Mutational analysis of a minibinder against nucleoside 2-deoxyribosyltransferase

The binder covers a patch of nucleoside 2-deoxyribosyltransferase centred on one helix and the loop leading into it. Aliphatic side chains lie there among lysines and glutamates, so the surface mixes nonpolar and charged groups. The binder is a helical protein of 72 residues. All structures here are computer models, and all binding effects are predicted from them rather than measured.

Target sequence: MNEKIIVYVAGPLFSPAERRYLEEVTNQIEDLGFKTYLPHRDAGLAINIKEIGKKLIFKKNLEEINKANMMVVILNGLDVDSGTAFEMGCCFMQRKPIYGLVEDIRIGDVNSDFNLMISYSTKIFQSKKTLFNELQTILKNDSFKNNTDHPLHNEST

Starting binder sequence: SDELEELYSNDSDRWDIVEPALRIYQANVDRYPGGDPDDLLDEFDRLGLRFLDSDDSVEAFRELADFIDRLR

Predicted starting complex, target first:
Amino acid sequence: MNEKIIVYVAGPLFSPAERRYLEEVTNQIEDLGFKTYLPHRDAGLAINIKEIGKKLIFKKNLEEINKANMMVVILNGLDVDSGTAFEMGCCFMQRKPIYGLVEDIRIGDVNSDFNLMISYSTKIFQSKKTLFNELQTILKNDSFKNNTDHPLHNEST
Amino acid sequence: SDELEELYSNDSDRWDIVEPALRIYQANVDRYPGGDPDDLLDEFDRLGLRFLDSDDSVEAFRELADFIDRLR
Repeated sequence: MNEKIIVYVAGPLFSPAERRYLEEVTNQIEDLGFKTYLPHRDAGLAINIKEIGKKLIFKKNLEEINKANMMVVILNGLDVDSGTAFEMGCCFMQRKPIYGLVEDIRIGDVNSDFNLMISYSTKIFQSKKTLFNELQTILKNDSFKNNTDHPLHNEST
Repeated sequence: SDELEELYSNDSDRWDIVEPALRIYQANVDRYPGGDPDDLLDEFDRLGLRFLDSDDSVEAFRELADFIDRLR
């Protein structure tokens, strides 16, 4: 039927807590009605394999960025992980929107606490509530664009 | 294995052959009694890279596929 919007989920994945947080956010995005790609869940971890495995993961992740319609990126931490920043650059150059989530209490001002390459390429949210409201709006507008009906409910009461 | 040989005879991209080869390697290596796990990982890495890069794809494929079949 209607093709689902594909979200590439990026973020730090090196600790078990980071992986659990990414999985939680990914599941919540899927519950809204998106299809997702999450690197460690769907391609694996680079730390457990030699060069051929690293090359395969790199290739797979790039292919999935190409397939995705947008990116949701976890920006927790004092610095953006370099792998995450590379993926964001790829997504930005393809003119695909990047939505950032930061729930790290050490980050107070998203406009001045991030490197300018991150802040100017990414719409950053400081809560799941505000991020998921934006994502729901995207789904509603996409469904509206696929509907041939004109906006019928312009009626004033 | 039959999966790898079918992919190769259908002229699949070499990357599309190496990915299932890695999956089969990972599923079998821990149970394989015939070698040091670190040496087996090094050999898979060498064979996979050679298959991706070699001008003689027939020989490189055969060596990779034979290695994977021995693990099973």

At the outset, binder helix 2 lays W15 against target K55, L56 and K59, and V18 against target I52 and L56. On binder helix 3, F44, L49 and L52 gather around target I52, while L41 touches target K50 and D42 forms a salt bridge with that lysine. Binder D45 hydrogen-bonds to the backbone of target E51 and I52. Each design is made from, and compared with, the best one so far, called the template.

Design 1. E19Q lowers predicted affinity. Binder E19, on helix 2, only grazes target L56, yet replacing its carboxylate with a neutral amide leaves the complex without a reliable model. So slight a contact does not explain the loss. The starting sequence remains the template.

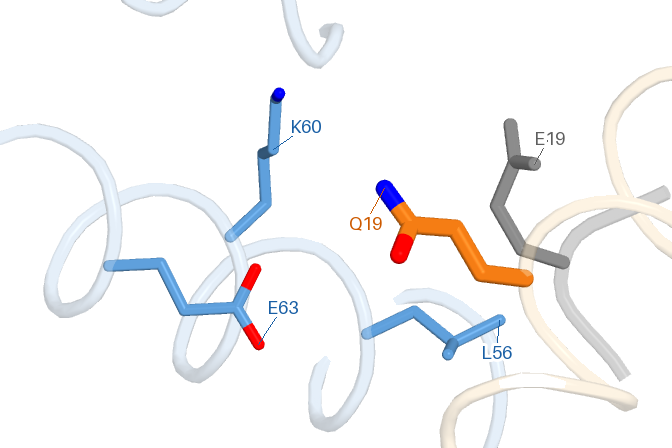
E19Q near target L56, K60 and E63, with the old side chain in gray, the new one in orange and target residues in blue. Only one of the repeated predictions is pictured each time, with dashes for its possible hydrogen bonds; the text follows the consensus of the predictions, so the two can differ.

Design 2. D45N is predicted to bind worse and is dropped. The binder aspartate rests against target K50 and E51 and bonds to the backbone of E51 and I52, where a target helix begins. With asparagine, the binder cannot be placed with confidence. The first turn of a helix offers free NH groups and a partial positive charge, which probably suit a carboxylate better than an amide.

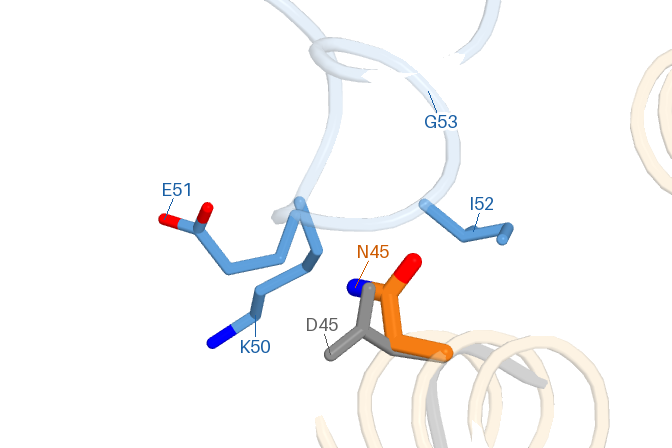
D45N, overlaid on the template's pose, with target K50, E51, I52 and G53.

Design 3. With W15F/E19F/D38E/L49R, predicted affinity increases. On binder helix 2, F15 keeps the tryptophan's contacts with target L56 and K59, gives up K55 and reaches K60 and E63. Binder F19 lies against target A43, L56 and K60, where glutamate hardly made contact. On helix 3, binder R49 still touches target I52, loses K55 and turns the leucine's packing against E51 into a salt bridge. Binder position 38 has no lasting contact before or after.

The binder also shifts: its L22 meets target G53, and its R23 reaches target A43 and the backbone of R41. Meanwhile, binder V18 and F44 leave target I52, and D45 stops packing against target E51. New nonpolar packing and charge pairing plausibly contribute, but no single mutation can be credited. This design becomes the template.

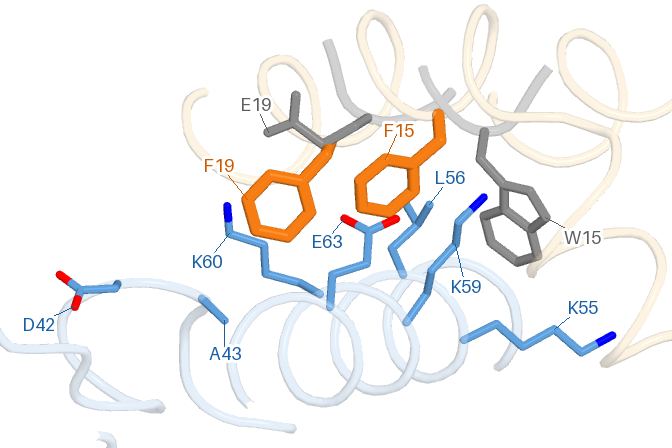
W15F and E19F with target A43, K55, L56, K59, K60 and E63.

Design 4. R23N is far inferior by the score. From binder helix 2, R23 lies against target A43 and hydrogen-bonds to the backbone of R41 and A43. The asparagine variant yields no dependable pose, perhaps because a short amide cannot reproduce the reach and hydrogen bonding of a guanidinium group on a long chain. R23 stays.

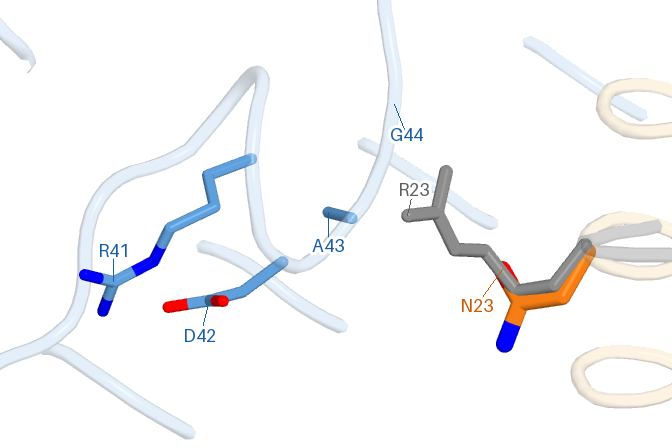
R23N beside target R41, D42, A43 and G44.

Design 5. E3G leaves predicted affinity about the same. Position 3 sits on binder helix 1, and neither glutamate nor glycine there makes sustained contact with the target. Glycine generally destabilizes helices, but no such cost is evident here. The template keeps E3.

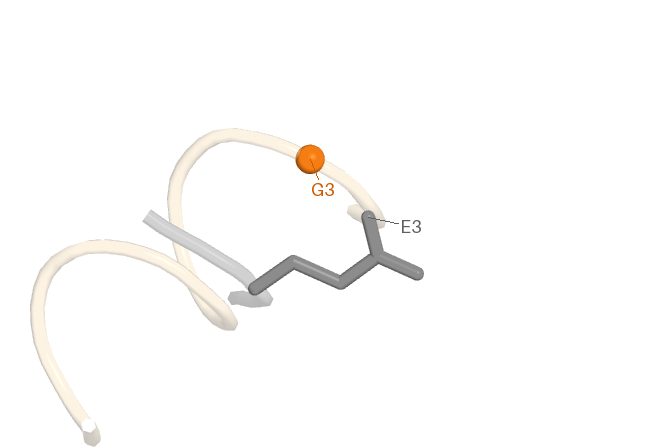
E3G, with the old binder overlaid on the new pose and no target residue near enough to be drawn.

Design 6. For Y8F/F15Y/L22F/D42S, predicted affinity is much lower. In the template, binder Y8 has no regular target partner, F15 lies along the target helix from L56 to E63, L22 meets target G53 and L56, and binder D42 pairs with target K50. The variant has no trustworthy pose. Crowding by a ring at position 22 and removal of the salt bridge are both possible causes, but the mutations cannot be separated. None is kept.

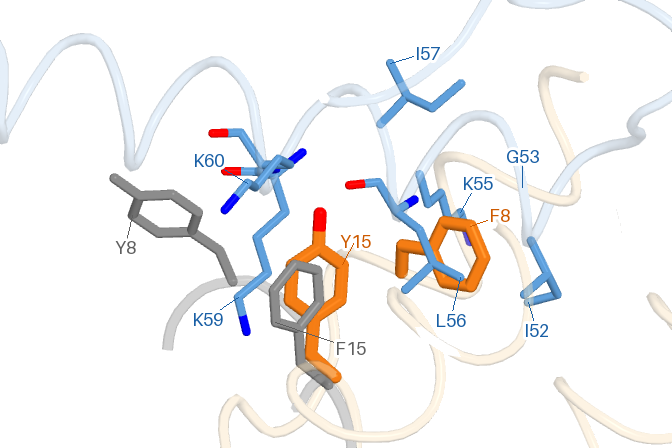
F15Y and Y8F, overlaid on the template's pose, with target residues including G53, K55, L56, K59 and K60.

Design 7. D45L is expected to hurt binding greatly. Leucine resembles aspartate in shape, but its side chain cannot accept hydrogen bonds from the backbone of target E51 and I52, and no convincing complex emerges. Together with design 2, this suggests that binder position 45 needs a charged acceptor and that shape alone is insufficient. D45 is retained.

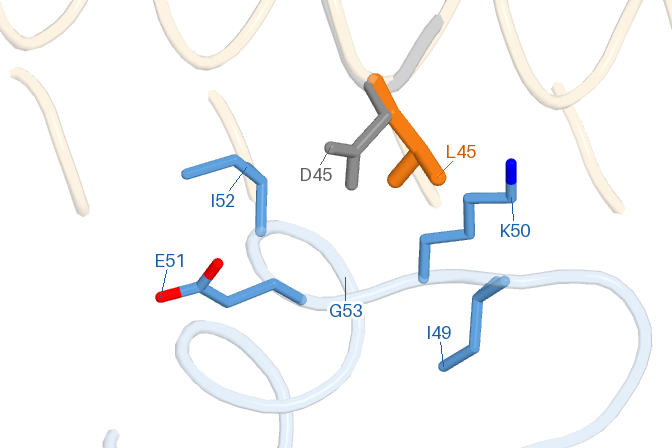
D45L, overlaid on the template's pose, with target I49, K50, E51, I52 and G53.

Design 8. Predicted affinity decreases with R49V. Binder R49 forms a salt bridge with target E51 while also resting against target I52. Valine is short, uncharged and less favorable in a helix, and any of these properties could matter. The variant's placement is too uncertain to distinguish them, and the template is unchanged.

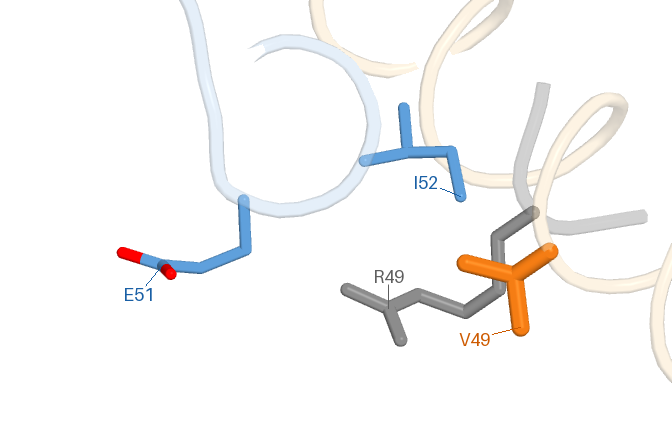
R49V beside target E51 and I52.

Design 9. Y8R/F15Y/R49Q/D53E is inferior by the score. Binder Y15 holds target L56 and K59 but loses K60 and E63, and binder Q49 touches target I52 without the salt bridge to E51. Binder positions 8 and 53 remain out of steady contact, although L7 newly meets target F58. The losses at 15 and 49 offer the likeliest explanation, in unknown proportions. The design is set aside.

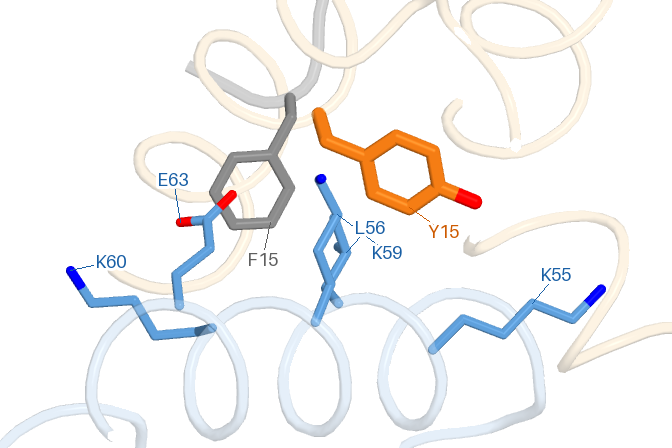
F15Y with target K55, L56, K59, K60 and E63.

Design 10. L41I is predicted to bind much better. On binder helix 3, isoleucine touches the same target loop residues as leucine: N48, I49 and K50. The gains appear elsewhere, as binder Y25 meets target I49, binder V29 meets target N48, and binder D30 hydrogen-bonds to that asparagine. Moving the side-chain branch nearer the backbone may let the loop settle more closely against the binder. An exchange of isomers can thus matter even when its direct partners stay the same. This design is the new template.

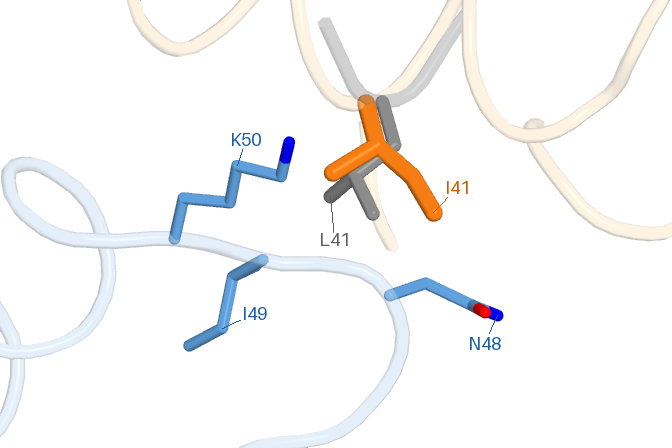
L41I against target N48, I49 and K50.

Design 11. With F15T/F19W/D42L/D45E, predicted affinity decreases sharply. The mutations remove one ring that lies against target L56 and K60, enlarge the other, eliminate a binder charge paired with target K50, and lengthen the carboxylate side chain at the start of the target helix. No reliable model results, and the loss cannot be assigned among so many changes. The template stands.

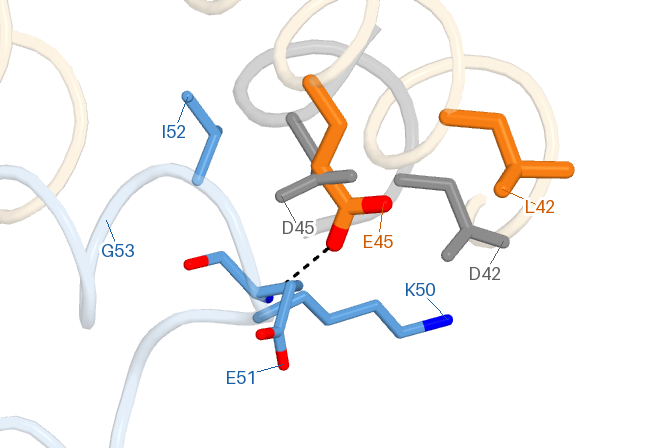
D45E and D42L with target K50, E51, I52 and G53.

Design 12. R23Y is predicted to bind far worse and is discarded. Binder R23 bonds to the backbone of target R41 and A43, whereas the tyrosine variant finds no well-defined position on the target. Tyrosine is longer than the asparagine of design 4, but a rigid ring with one hydroxyl appears to be a poor substitute for a flexible, charged donor.

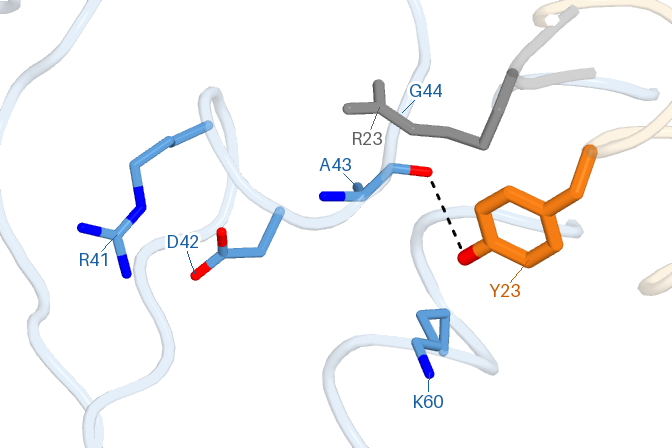
R23Y near target R41, D42, A43, G44 and K60.

Design 13. I41E gives much lower predicted affinity. Binder E41 still touches target N48 and K50 but loses I49, and binder V29 and D30 both let go of target N48. A carboxylate is costly to remove from water and probably fits poorly beside the nonpolar target I49. The template keeps I41.

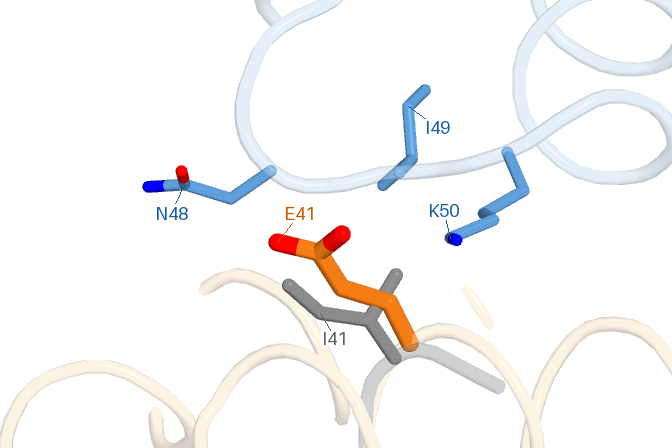
I41E against target N48, I49 and K50.

Design 14. D36P is superior by the score. In the binder loop preceding helix 3, D36 has no persistent target contact, whereas proline rests against target N48. The contacts of binder V29 and D30 with N48 disappear, so these are evidently dispensable once proline is present. Its ring may both supply a packing surface and stiffen the loop. The P36 design becomes the template.

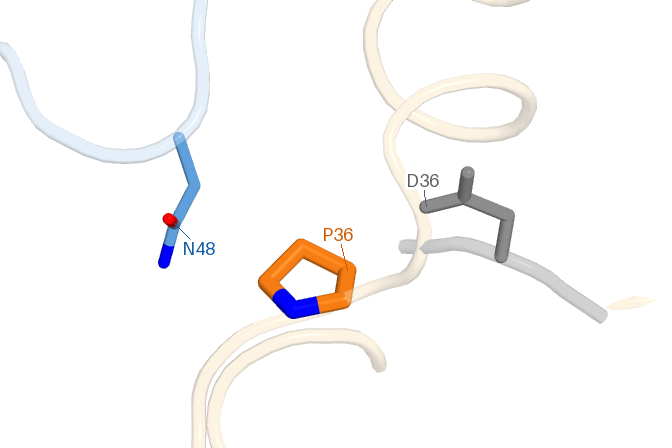
D36P beside target N48, with the old binder overlaid on the new pose.

Design 15. L7M/F15Y/I41L/R49Q is expected to hurt binding. Binder M7, like L7, makes no stable contact. Binder Y15 again loses target K60 and E63, Q49 again lacks the salt bridge to target E51, and L41 no longer reaches target I49. Binder L52 also parts from target I52. The result agrees with designs 9 and 10, although it isolates no mutation, and none is carried forward.

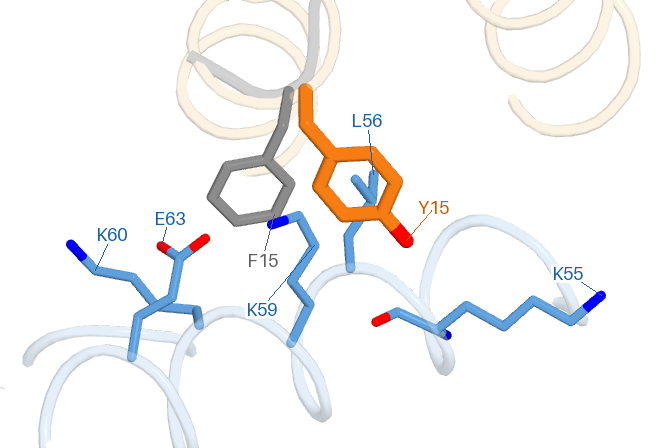
F15Y alongside target K55, L56, K59, K60 and E63.

Design 16. For R23W, predicted affinity is far lower. Tryptophan lies against target D42 and A43 but lacks the arginine's hydrogen bonds to the backbone of target R41 and A43. Binder F19 loses target L56, while binder Q26 gains target I49. Asparagine, tyrosine and tryptophan all fare badly, which suggests that neither a polar group nor bulk replaces arginine's bonding to this backbone. R23 remains.

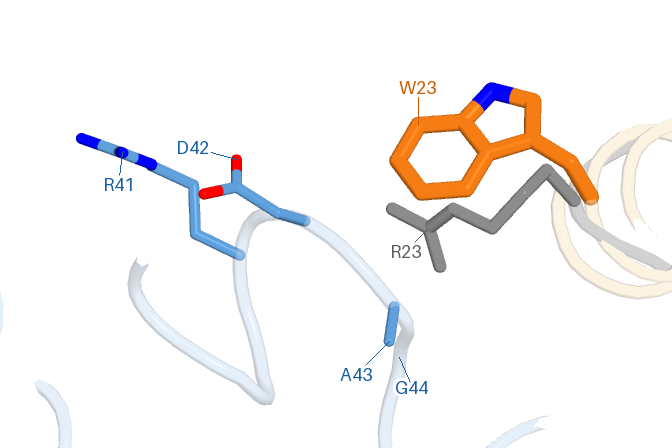
R23W beside target R41, D42, A43 and G44.

Design 17. D30A is roughly equivalent by the score. In the present template, D30 on binder helix 2 only brushes target N48, and alanine has no consistent contact. The hydrogen bond seen in design 10 is already absent after design 14, so there is presumably little left to lose. The template retains D30.

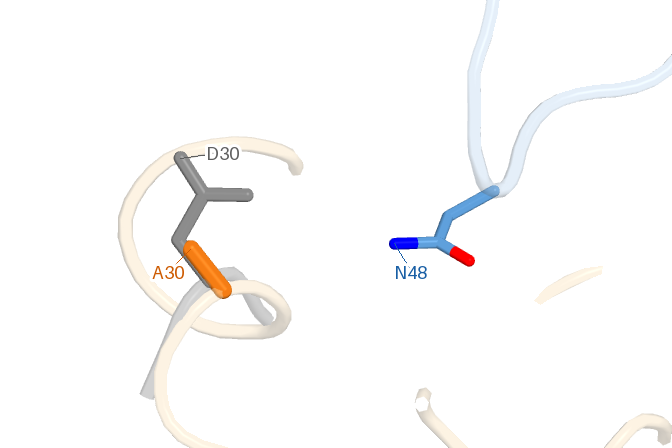
D30A near target N48.

Design 18. Y25W/E38D/D45E/L52I is predicted to bind much worse. Binder W25 preserves the tyrosine's hydrogen bond to the backbone of target N48 but loses its packing against I49. Binder E38 forms a salt bridge with target K50 in this template, and the shorter aspartate does not. Binder E45 keeps the aspartate's contacts, and the new isoleucine at binder position 52 still meets target I52.

Elsewhere, binder F15 loses target K60, L22 loses target G53, and Q26 moves its hydrogen bond from the backbone of target L45 to that of A43. The fit seems to be disturbed broadly, with no single cause established. The design is not adopted.

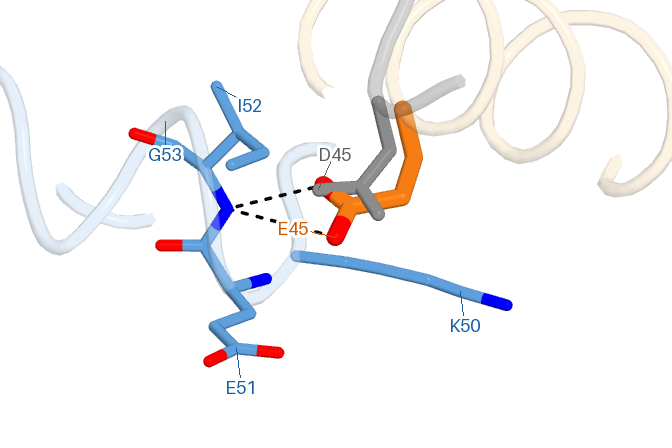
D45E with target K50, E51, I52 and G53.

Design 19. F19Y decreases predicted affinity. Binder F19 packs against target A43, L56 and K60. Tyrosine retains only the K60 packing and instead hydrogen-bonds to the backbone of target D42 and A43. Satisfying the hydroxyl may draw the ring away from target L56, a trade that the new bonds apparently do not repay. F19 is kept.

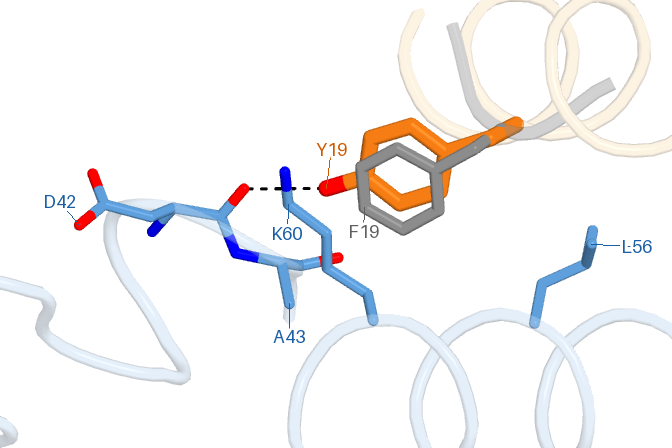
F19Y with target D42, A43, L56 and K60.

The best design overall is design 14, which carries W15F/E19F/D36P/D38E/L41I/L49R. Its predicted affinity is far higher than that of the starting binder, and its interface is modelled with confidence.

Final binder sequence: SDELEELYSNDSDRFDIVFPALRIYQANVDRYPGGPPEDLIDEFDRLGRRFLDSDDSVEAFRELADFIDRLR

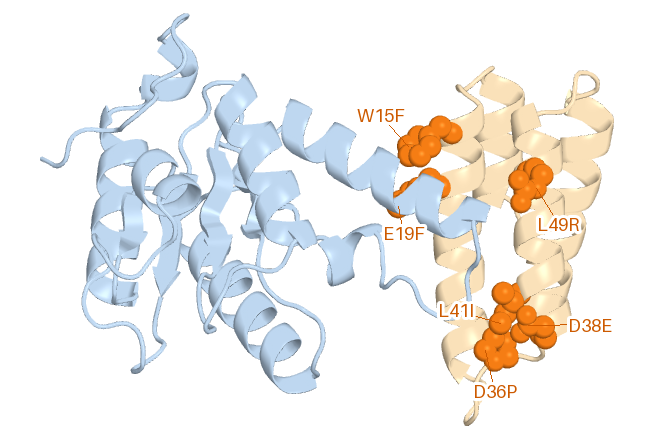
The final complex, with the target in pale blue, the binder in pale orange and the side chains that differ from the start as orange spheres.

Against this target, the predictions favor charged side chains that engage exposed backbone. Binder R23 serves target R41 and A43, binder D45 serves target E51 and I52, and every single replacement tried at either position lowers predicted affinity. Along the target helix they favor nonpolar packing, with binder F15, V18, F19, L22 and F44 around target L56, and binder L52 against target I52. At the target loop from N48 to K50, isoleucine at binder position 41 and proline at 36 each improve predicted binding as single mutations, and binder Y25 adds packing and a backbone hydrogen bond. Complementary charges complete the modelled interface: binder R49 pairs with target E51, and binder E38 and D42 with target K50, although neither acid is tested alone.

The predictions argue against a neutral residue at binder position 45, a short or aromatic one at 23, a carboxylate at 41, valine at 49 and an added hydroxyl at 19. Tyrosine at 15 and glutamine at 49 also look unfavorable, though they appear only in combination with other mutations. Binder positions 3 and 30, which have little or no contact with the target, tolerate the small residues tried there.